# A nanobody against a DUF2190 family protein from Ottowia

A lysine stood out from a strand at this site, a long, positively charged side chain in a neighborhood rich in alanine, glycine and leucine. It belonged to our target, a DUF2190 family protein from an unclassified Ottowia, possibly just one domain of it. The binder was a nanobody of 115 residues. Every structure and binding effect here was computed, and none has been tested by experiment.

The target sequence: MSALIPTVAHRGARNAATIELLDDGPGQAAIHLYESAGGALLAVRKLKKPCGILNAAGQIALQQADEDDLIAAGGDAAHGELVSASGVSVGEGSVTDGAGSGVFKLVSGTTLIAGGVLRLVEPALLG

The starting nanobody: QVQLVESGGGLVQAGGSLRLSCAASGFTISKLTIAWYRQAPGKEREWVAAISRDGSDSKYADSVKGRFTISRDNAKNTVYLQMNSLKPEDTAVYYCYVYAGFDYWGQGTQVTVSA

Folding the sequences together gives this model.
């Protein structure tokens, strides 16, 4: 079977719904980082509200929060989870450095260091 | 309202053991990863241990590996930290933590390890 190829308008509509789900709640959406799916939490990369803005291609450009995040010592991030402003899981994907093909790409590589800076490569695009 | 309450701290001699509890109310912890942090006087808060939602994966800071064990009892909505072979450098206020739209911290429980 071939995959459906959405138009820009269709992609935008789907991605607008994703933003709405992520922003639904009193808090902030965030990306939770793990070594593997179902693993122990390594770090939380908070997003602004709105958590993303649609670009001309209908993709989400994520808006990273300004505050620093808590980073556990000694972990290699490989899996990310989008968690809504109310703490509900919305989606998951891989984590790589900027040269990789991960859903979430980290500026300083995937080895997390306590006291270090955790930032996504910008533009951080979804969809 | 969401609340995390730590308990089980106290004064203990070096080589001794304590078991900390983190009881949650206002949410169900079975859908959340939970971590323990600690803060010694004059130092920054440091991560100690974390446990996955179903308890199948746990991680520890190098300074506590082999001595501390994190566990959870989702039926009691509680996470535990079993601390064995305690050392004076383990002296700190211990906090449990979860992120669910906000950073939720407990108020902390004091652990003091005498030589």
């Amino acid at each position: 079977m071939s995959a459906l190829i959405p138009t820009v308008a269709h992609r935008g509509a789907r991605n607008a719904a994703t933003i709405e789900l992520l922003d639904d709640g009193p808090g902030q959406a965030a990306i939770h980082l793990y070594e593997s799916a179902g693993g122990a939490l390594l770090a939380v990369r908070k997003l602004k509200k709105p958590c993303g803005i649609l670009n001309a291609a209908g993709q989400i450009a994520l808006q990273q929060a300004d505050e620093d995040d808590l980073i556990a010592a000694g972990g290699d991030a490989a899996h990310g989870e989008l968690v809504s402003a109310s703490g509900v899981s919305v989606g998951e994907g891989s984590v790589t450095d900027g040269a990789g093909s991960g859903v979430f790409k980290l500026v300083s590589g995937t080895t997390l260091i306590a006291g270090g800076v955790l930032r996504l490569v910008e533009p951080a695009l979804l969809g | 309202q969401v609340q995390l309450v730590e308990s089980g701290g106290g004064l203990v001699q070096a080589g001794g053991s304590l078991r900390l509890s983190c009881a949650a109310s206002g949410f169900t912890i079975s859908k959340l990863t939970i971590a323990w942090y600690r803060q010694a006087p004059g130092k920054e808060r440091e991560w100690v241990a974390a446990i996955s939602r179903d308890g199948s994966d746990s991680k520890y800071a190098d300074s506590v590996k082999g001595r501390f064990t994190i566990s959870r009892d989702n039926a009691k909505n509680t996470v535990y930290l079993q601390m064995n072979s305690l050392k004076p450098e383990d002296t700190a206020v211990y906090y449990c933590y979860v992120y669910a739209g906000f950073d939720y911290w407990g108020q902390g429980t004091q652990v003091t390890v005498s030589a």

Numbering runs sequentially along each chain, without an antibody scheme. In each round, a script edited the best design so far, the parent sequence, and the variant was compared with it.

## CDR1 and the target's Leu41

We began with Thr33Ser, in the binder's CDR1, where the threonine rested against the target's Leu41. With this edit, the complex was predicted to form more readily. The serine kept that contact and added a hydrogen bond to the Leu41 backbone. Shedding a methyl group probably let the hydroxyl settle closer to the main chain. Ser33 entered the parent sequence.

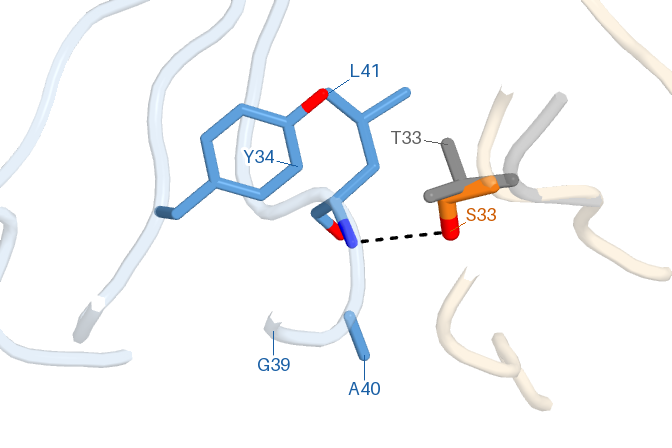
Thr33Ser near the target's Tyr34, Gly39, Ala40 and Leu41, with the old side chain gray, the new one orange and target residues blue. Each close-up shows one of several predicted models, with close polar atoms joined by dashes; the text goes by what most predictions agree on, which may be fewer bonds.

## CDR3 and the strands around the target's Lys46

Next came Asp103Ser. The binder's aspartate formed a salt bridge with the lysine we opened on, the target's Lys46. The variant's predicted affinity was about the same. Serine hydrogen-bonded to Lys46, suggesting that a neutral polar partner could stand in for the charge. With nothing gained, the parent sequence kept Asp103.

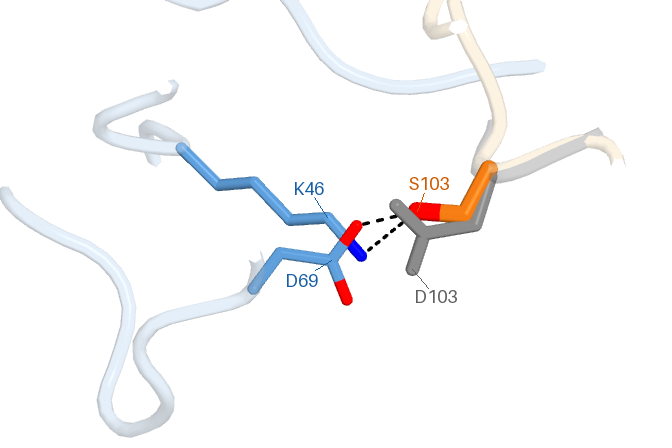
Asp103Ser with the target's Lys46 and Asp69.

Round three paired Tyr97Phe/Asp103Val. The binder's Tyr97 only grazed the target's Val44, while Asp103 held its salt bridge. The computed call: far worse. No reliable bound arrangement emerged. Valine offered Lys46 no polar partner, a plausible cost, but the tyrosine's hydroxyl had gone too, and the two effects could not be separated.

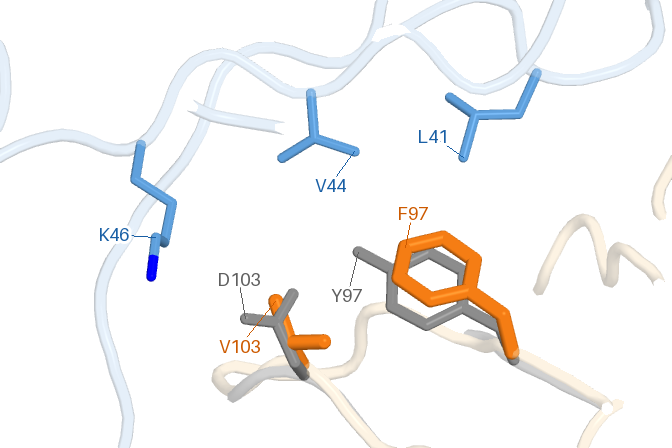
Tyr97Phe/Asp103Val with the target's Leu41, Val44 and Lys46.

Then came Tyr97Ile/Tyr99Arg. Alongside the lightly engaged Tyr97, the binder's Tyr99 hydrogen-bonded to the backbone of the target's Gln28 and lay across Ala30, Val44 and Lys46. Were the binder to take on both edits, the predicted result would be a large loss of binding. The variant could not be placed with confidence. Arginine may have brought positive charge too near Lys46, though either edit could have contributed.

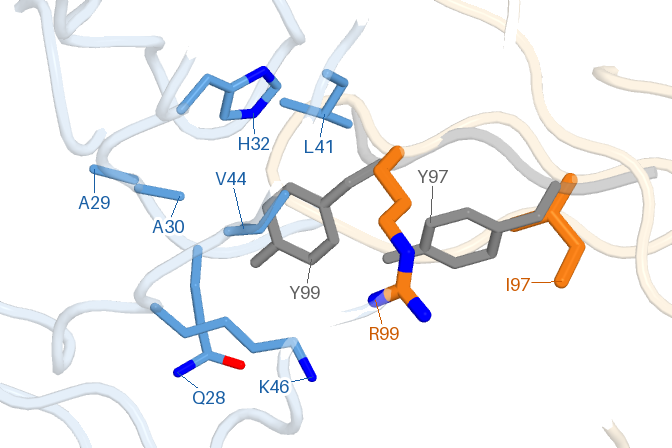
Tyr97Ile/Tyr99Arg among the target's Gln28, Ala30, His32, Val44 and Lys46.

Round five took Tyr97Ile alone, replacing the ring that brushed the target's Val44. This complex was expected to form less readily. Isoleucine just reached the target's Leu70, and the binder's Ser33 lost its hydrogen bond to Leu41, so the ring may have helped seat the binder. The drop was milder than with Tyr99Arg included, which suggested that the arginine had carried a cost of its own.

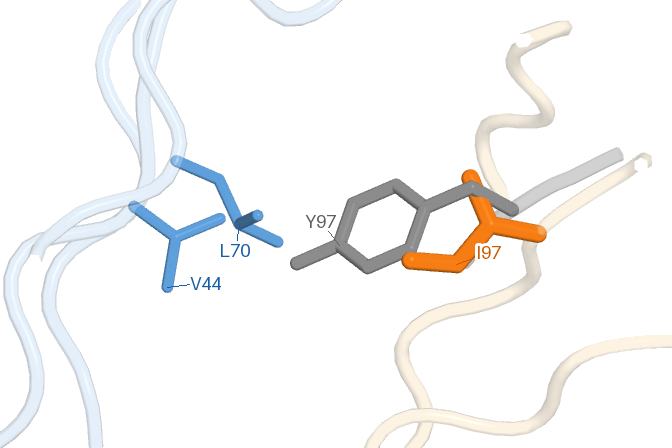
Tyr97Ile with the target's Val44 and Leu70.

Gly101Arg changed a CDR3 residue that hydrogen-bonded, backbone to backbone, with the target's Gln28. The variant's predicted affinity fell sharply, and its position on the target was uncertain. Such a close approach of main chains probably left little room for arginine, or needed a turn that glycine makes more easily. The parent sequence still carried only Thr33Ser.

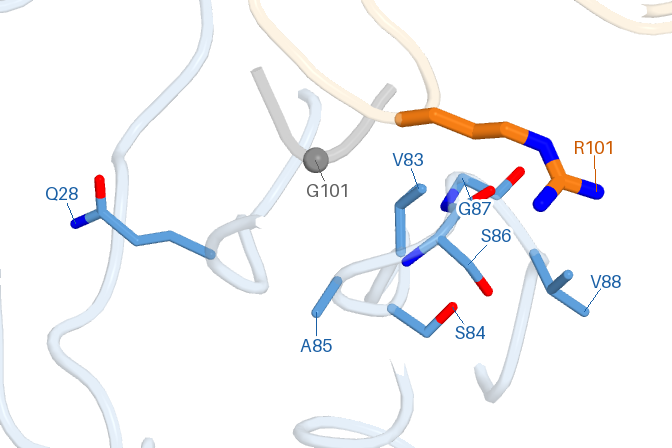
Gly101Arg laid onto the parent's pose, near the target's Gln28 and Val83 through Val88.

## Beside the target's Gly39 loop

Round seven tried Ser33Tyr, at the binder serine that touched the target's Leu41 and bonded to its backbone. The modeled call: far worse. Tyrosine spread over the target's Tyr34, Ala40 and Leu41, but the hydrogen bond disappeared. Serine had outperformed both threonine and tyrosine, so the position seemed to suit a small side chain holding its hydroxyl close in.

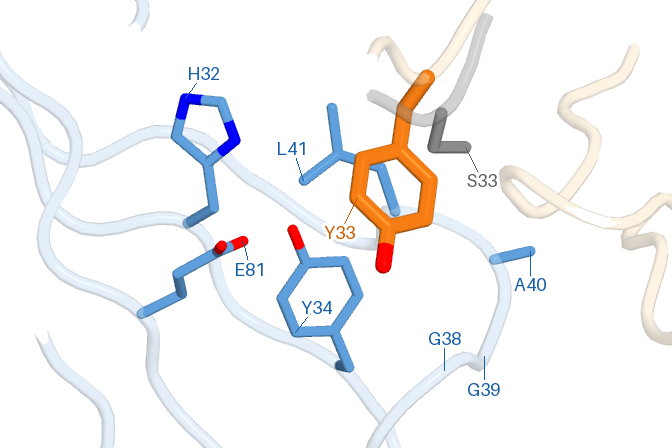
Ser33Tyr among the target's His32, Tyr34, Gly39, Ala40, Leu41 and Glu81.

In CDR2, Ser52Asn replaced a serine that sat against the target's Gly39. The predicted result was a large loss of binding. Yet asparagine kept that contact and added a hydrogen bond to the backbone of the target's Gly38. The contacts did not explain the loss, although crowding against the loop was one possibility.

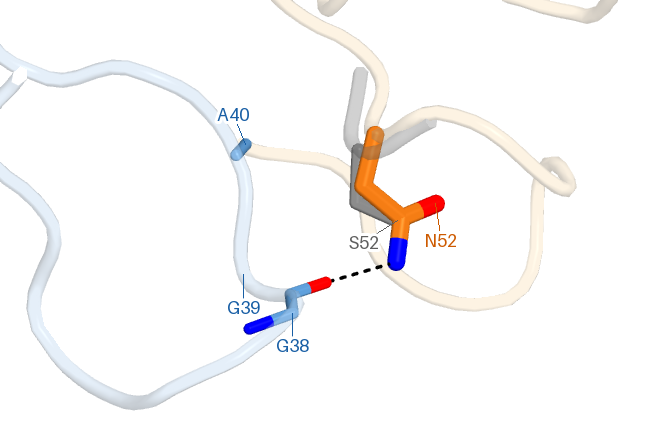
Ser52Asn beside the target's Gly38, Gly39 and Ala40.

## Facing the target's Lys46

Asp103Leu returned to the binder's salt bridge with the target's Lys46. With this edit, the complex was predicted to form much less readily, and no convincing pose was found. Leucine is close to aspartate in size but cannot accept a hydrogen bond. Since serine had been tolerated, the likely problem was leaving the lysine without a polar partner.

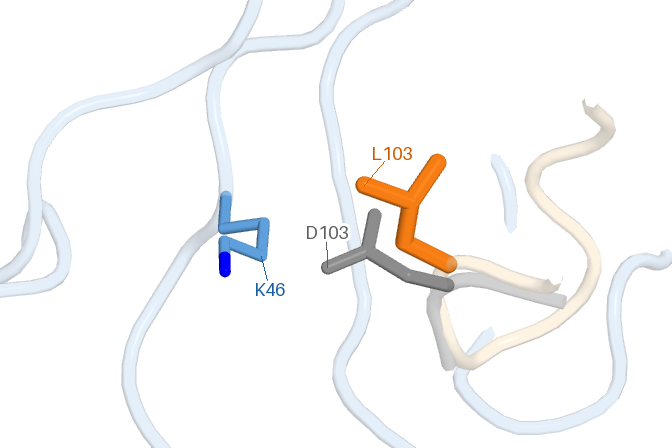
Asp103Leu opposite the target's Lys46.

## Near the target's Ala40 and Ala73

Round ten combined Ile34Met/Ala50Pro. The binder's Ile34, in CDR1, had no lasting contact with the target, and Ala50, in CDR2, skimmed the target's Ala40 and Leu41. The variant's predicted affinity increased greatly.

Proline nestled against Ala40, Leu41 and Ala73, while methionine likewise made no steady contact. The binder's Lys59 gave up touching Ala40 and gained a hydrogen bond to the backbone of the target's Gly74. The compact proline ring plausibly filled a nonpolar gap, but methionine may have helped from within the nanobody, and neither was tried alone. Both joined Ser33 in the parent sequence.

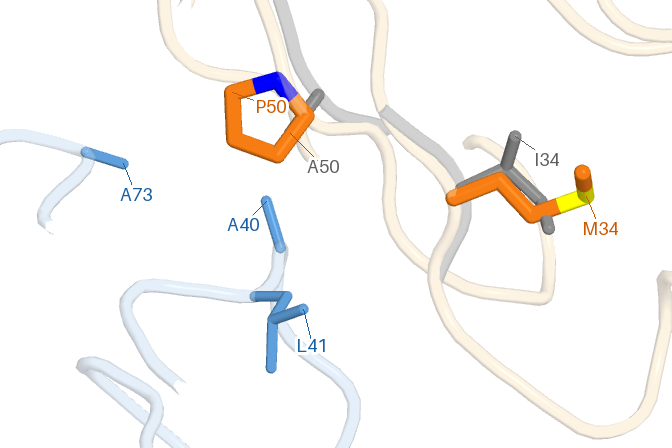
Ile34Met/Ala50Pro with the target's Ala40, Leu41 and Ala73.

## CDR3 over the target's Val44

Next was Tyr97Asp/Asp103Trp. The binder's Tyr97 now brushed the target's Leu41 and Val44, and Asp103 still paired with Lys46. The computed call: worse. Asp97 made no persistent contact, and Trp103 leaned on Val44 with no salt bridge to the lysine. That new packing may have softened the loss compared with leucine, though the paired edits left this uncertain.

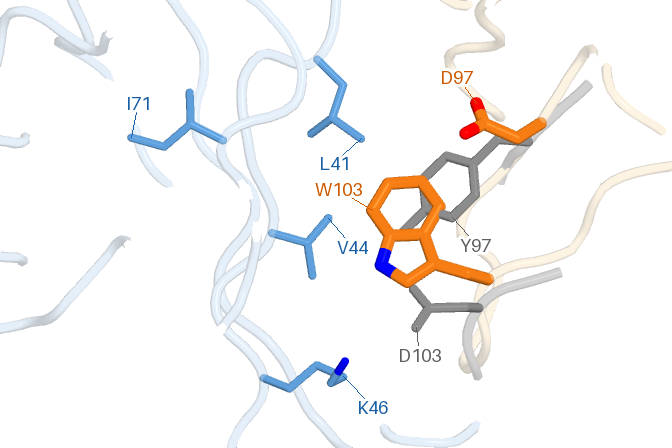
Tyr97Asp/Asp103Trp with the target's Leu41, Val44, Lys46 and Ile71.

## CDR2 along the target's Gly39

Ser52Leu revisited the binder serine resting on the target's Gly39. Were the binder to adopt it, the expected result would be a severe loss of binding. No dependable pose remained. Polar asparagine and nonpolar leucine had both fared badly, which pointed to size: a residue lying against a glycine's backbone probably had little space to grow.

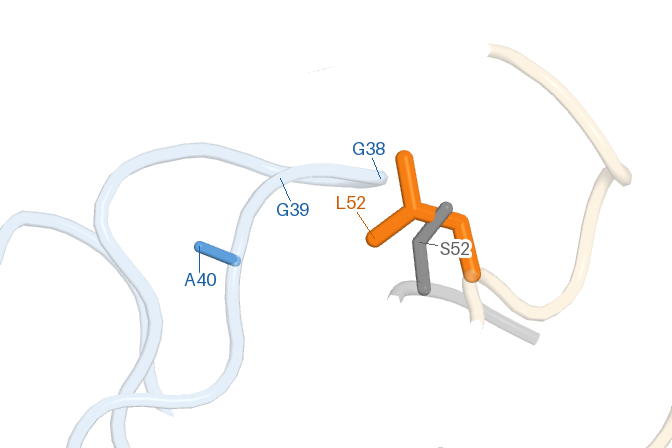
Ser52Leu beside the target's Gly38, Gly39 and Ala40.

Round thirteen brought Leu32Asn/Asp57Tyr. The binder's Leu32, in CDR1, packed against the target's Val83, while Asp57, in CDR2, touched Gly39 and hydrogen-bonded to the Ala40 backbone. With both edits, the complex was predicted to form far less readily.

Asn32 only grazed the target's Gly87, and Tyr57 stayed on Gly39 without the hydrogen bond. The binder's Lys59 also lost its packing against the target's Glu35 and Leu42. Giving up a nonpolar contact and a backbone anchor could each have mattered, and the parent sequence kept both original residues.

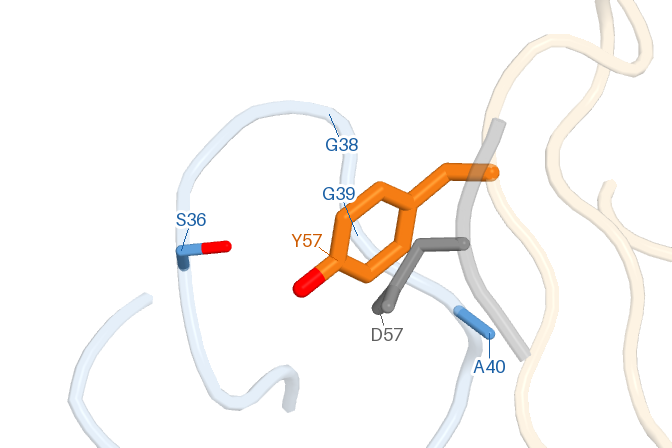
Asp57Tyr with the target's Ser36, Gly38, Gly39 and Ala40.

## CDR3 at the target's His32

Tyr99Asn replaced the binder ring that covered the target's Ala30, His32, Val44 and Lys46 and bonded to the Gln28 backbone. The variant's predicted affinity increased. Asparagine touched less of the target, retaining His32 and Val44, but formed a hydrogen bond with His32. A short, neutral polar group apparently fitted here better than the broad ring or the long, charged arginine. Asn99 was carried into the parent sequence.

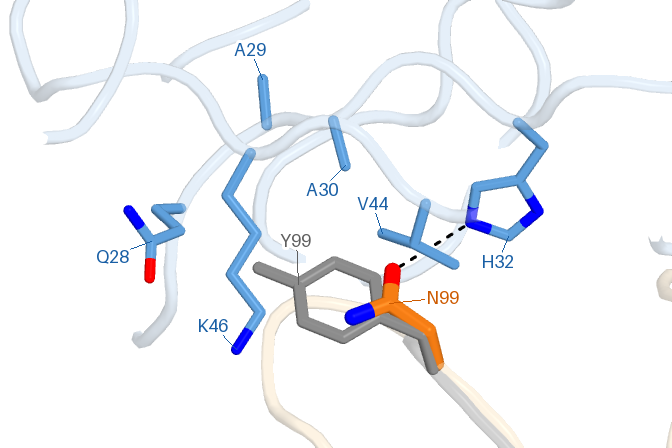
Tyr99Asn among the target's Gln28, Ala30, His32, Val44 and Lys46.

## The charged pairs

Arg53Asn/Lys59Leu changed two basic residues in CDR2. The binder's Arg53 made a salt bridge with the target's Glu81 and a hydrogen bond with Tyr34. Lys59 paired with the target's Glu35, lay along Leu42 and Ala73, and bonded to the Gly74 backbone. The modeled call: far worse. The binder could no longer be positioned reliably. Neither replacement could balance a glutamate's charge, but this round did not show which mattered more.

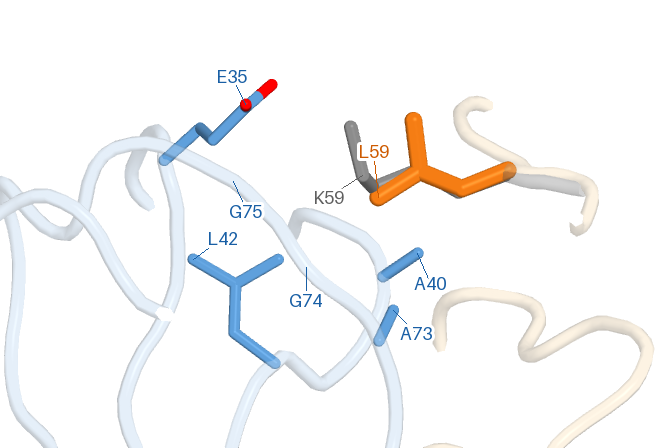
Lys59Leu laid onto the parent's pose, with the target's Glu35, Leu42, Ala73 and Gly74.

Asp103Leu then came up again, on a parent sequence that had since gained Met34, Pro50 and Asn99 and still used Asp103 to pair with the target's Lys46. The predicted result was a large loss of binding, once more without a trustworthy pose. The gains elsewhere evidently did not make up for facing the lysine with leucine.

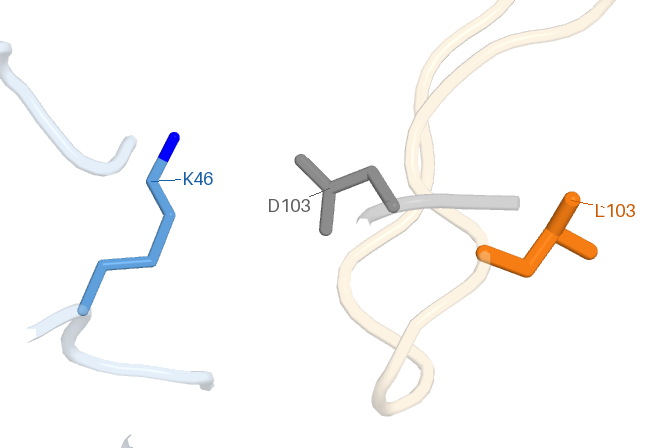
Asp103Leu and the target's Lys46.

Round seventeen tested Arg53Gly, at the binder arginine that reached the target's Tyr34 and Glu81. With this edit, the complex was expected to form much less readily, and no clear binding mode emerged. Glycine removed the side chain behind those interactions and may also have loosened CDR2. Arginine's reach and charge both seemed useful here.

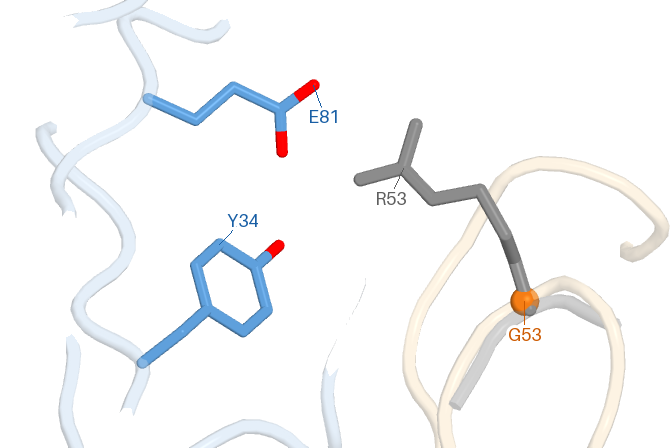
Arg53Gly laid onto the parent's pose, with the target's Tyr34 and Glu81.

Lys59Leu was also tried alone, at the binder lysine linking the target's Glu35, Leu42, Ala73 and Gly74. The variant's predicted affinity dropped steeply, and the complex could not be modeled with confidence. Leucine might mimic the lysine's hydrocarbon stem, but not the charged tip that served Glu35 and the Gly74 backbone. The parent sequence stayed as it was.

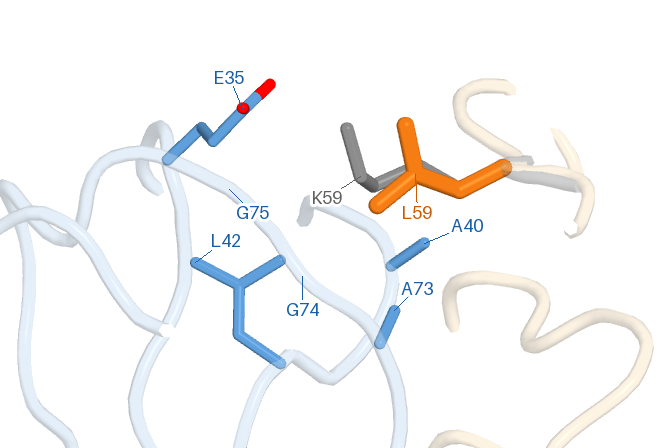
Lys59Leu laid onto the parent's pose, near the target's Glu35, Ala40, Leu42 and Ala73 through Gly75.

## The whole interface

The best design carried Thr33Ser/Ile34Met/Ala50Pro/Tyr99Asn. It was predicted to bind far better than the starting nanobody, with a confidently modeled interface.

Its sequence: QVQLVESGGGLVQAGGSLRLSCAASGFTISKLSMAWYRQAPGKEREWVAPISRDGSDSKYADSVKGRFTISRDNAKNTVYLQMNSLKPEDTAVYYCYVNAGFDYWGQGTQVTVSA

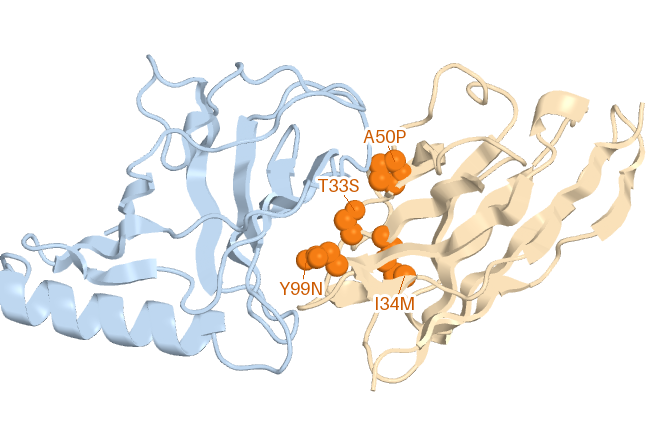
The final complex, with the target pale blue, the binder pale orange and the side chains that differ from the start as orange spheres.

So what did this target want? The predictions favored long, positive side chains at binder positions 53 and 59, facing the target's Glu81 and Glu35. Opposite Lys46, they favored a small polar partner at position 103, either aspartate or serine.

Near the target's backbone, they favored small residues: Ser33 at Leu41, Ser52 at Gly39 and Gly101 at Gln28. Asn99 suited the target's His32. Pro50, introduced with Met34, fitted among Ala40, Leu41 and Ala73, and Tyr97 fared better than isoleucine.

The binder's Leu32 on Val83 and Asp57 on the Ala40 backbone appeared worth keeping, though they were only changed together. Its framework residues Tyr37, Trp47 and Trp105 covered the target's loop from Leu70 to Ala73, and Phe102 lay on Pro26 and Gly27. Those aromatics were never varied.

The predictions argued against added bulk at positions 33, 52 and 101, against nonpolar replacements facing Lys46, and against removing either positive charge from CDR2. On this surface, they generally favored a close fit with well-placed polar groups over simply touching more of the target.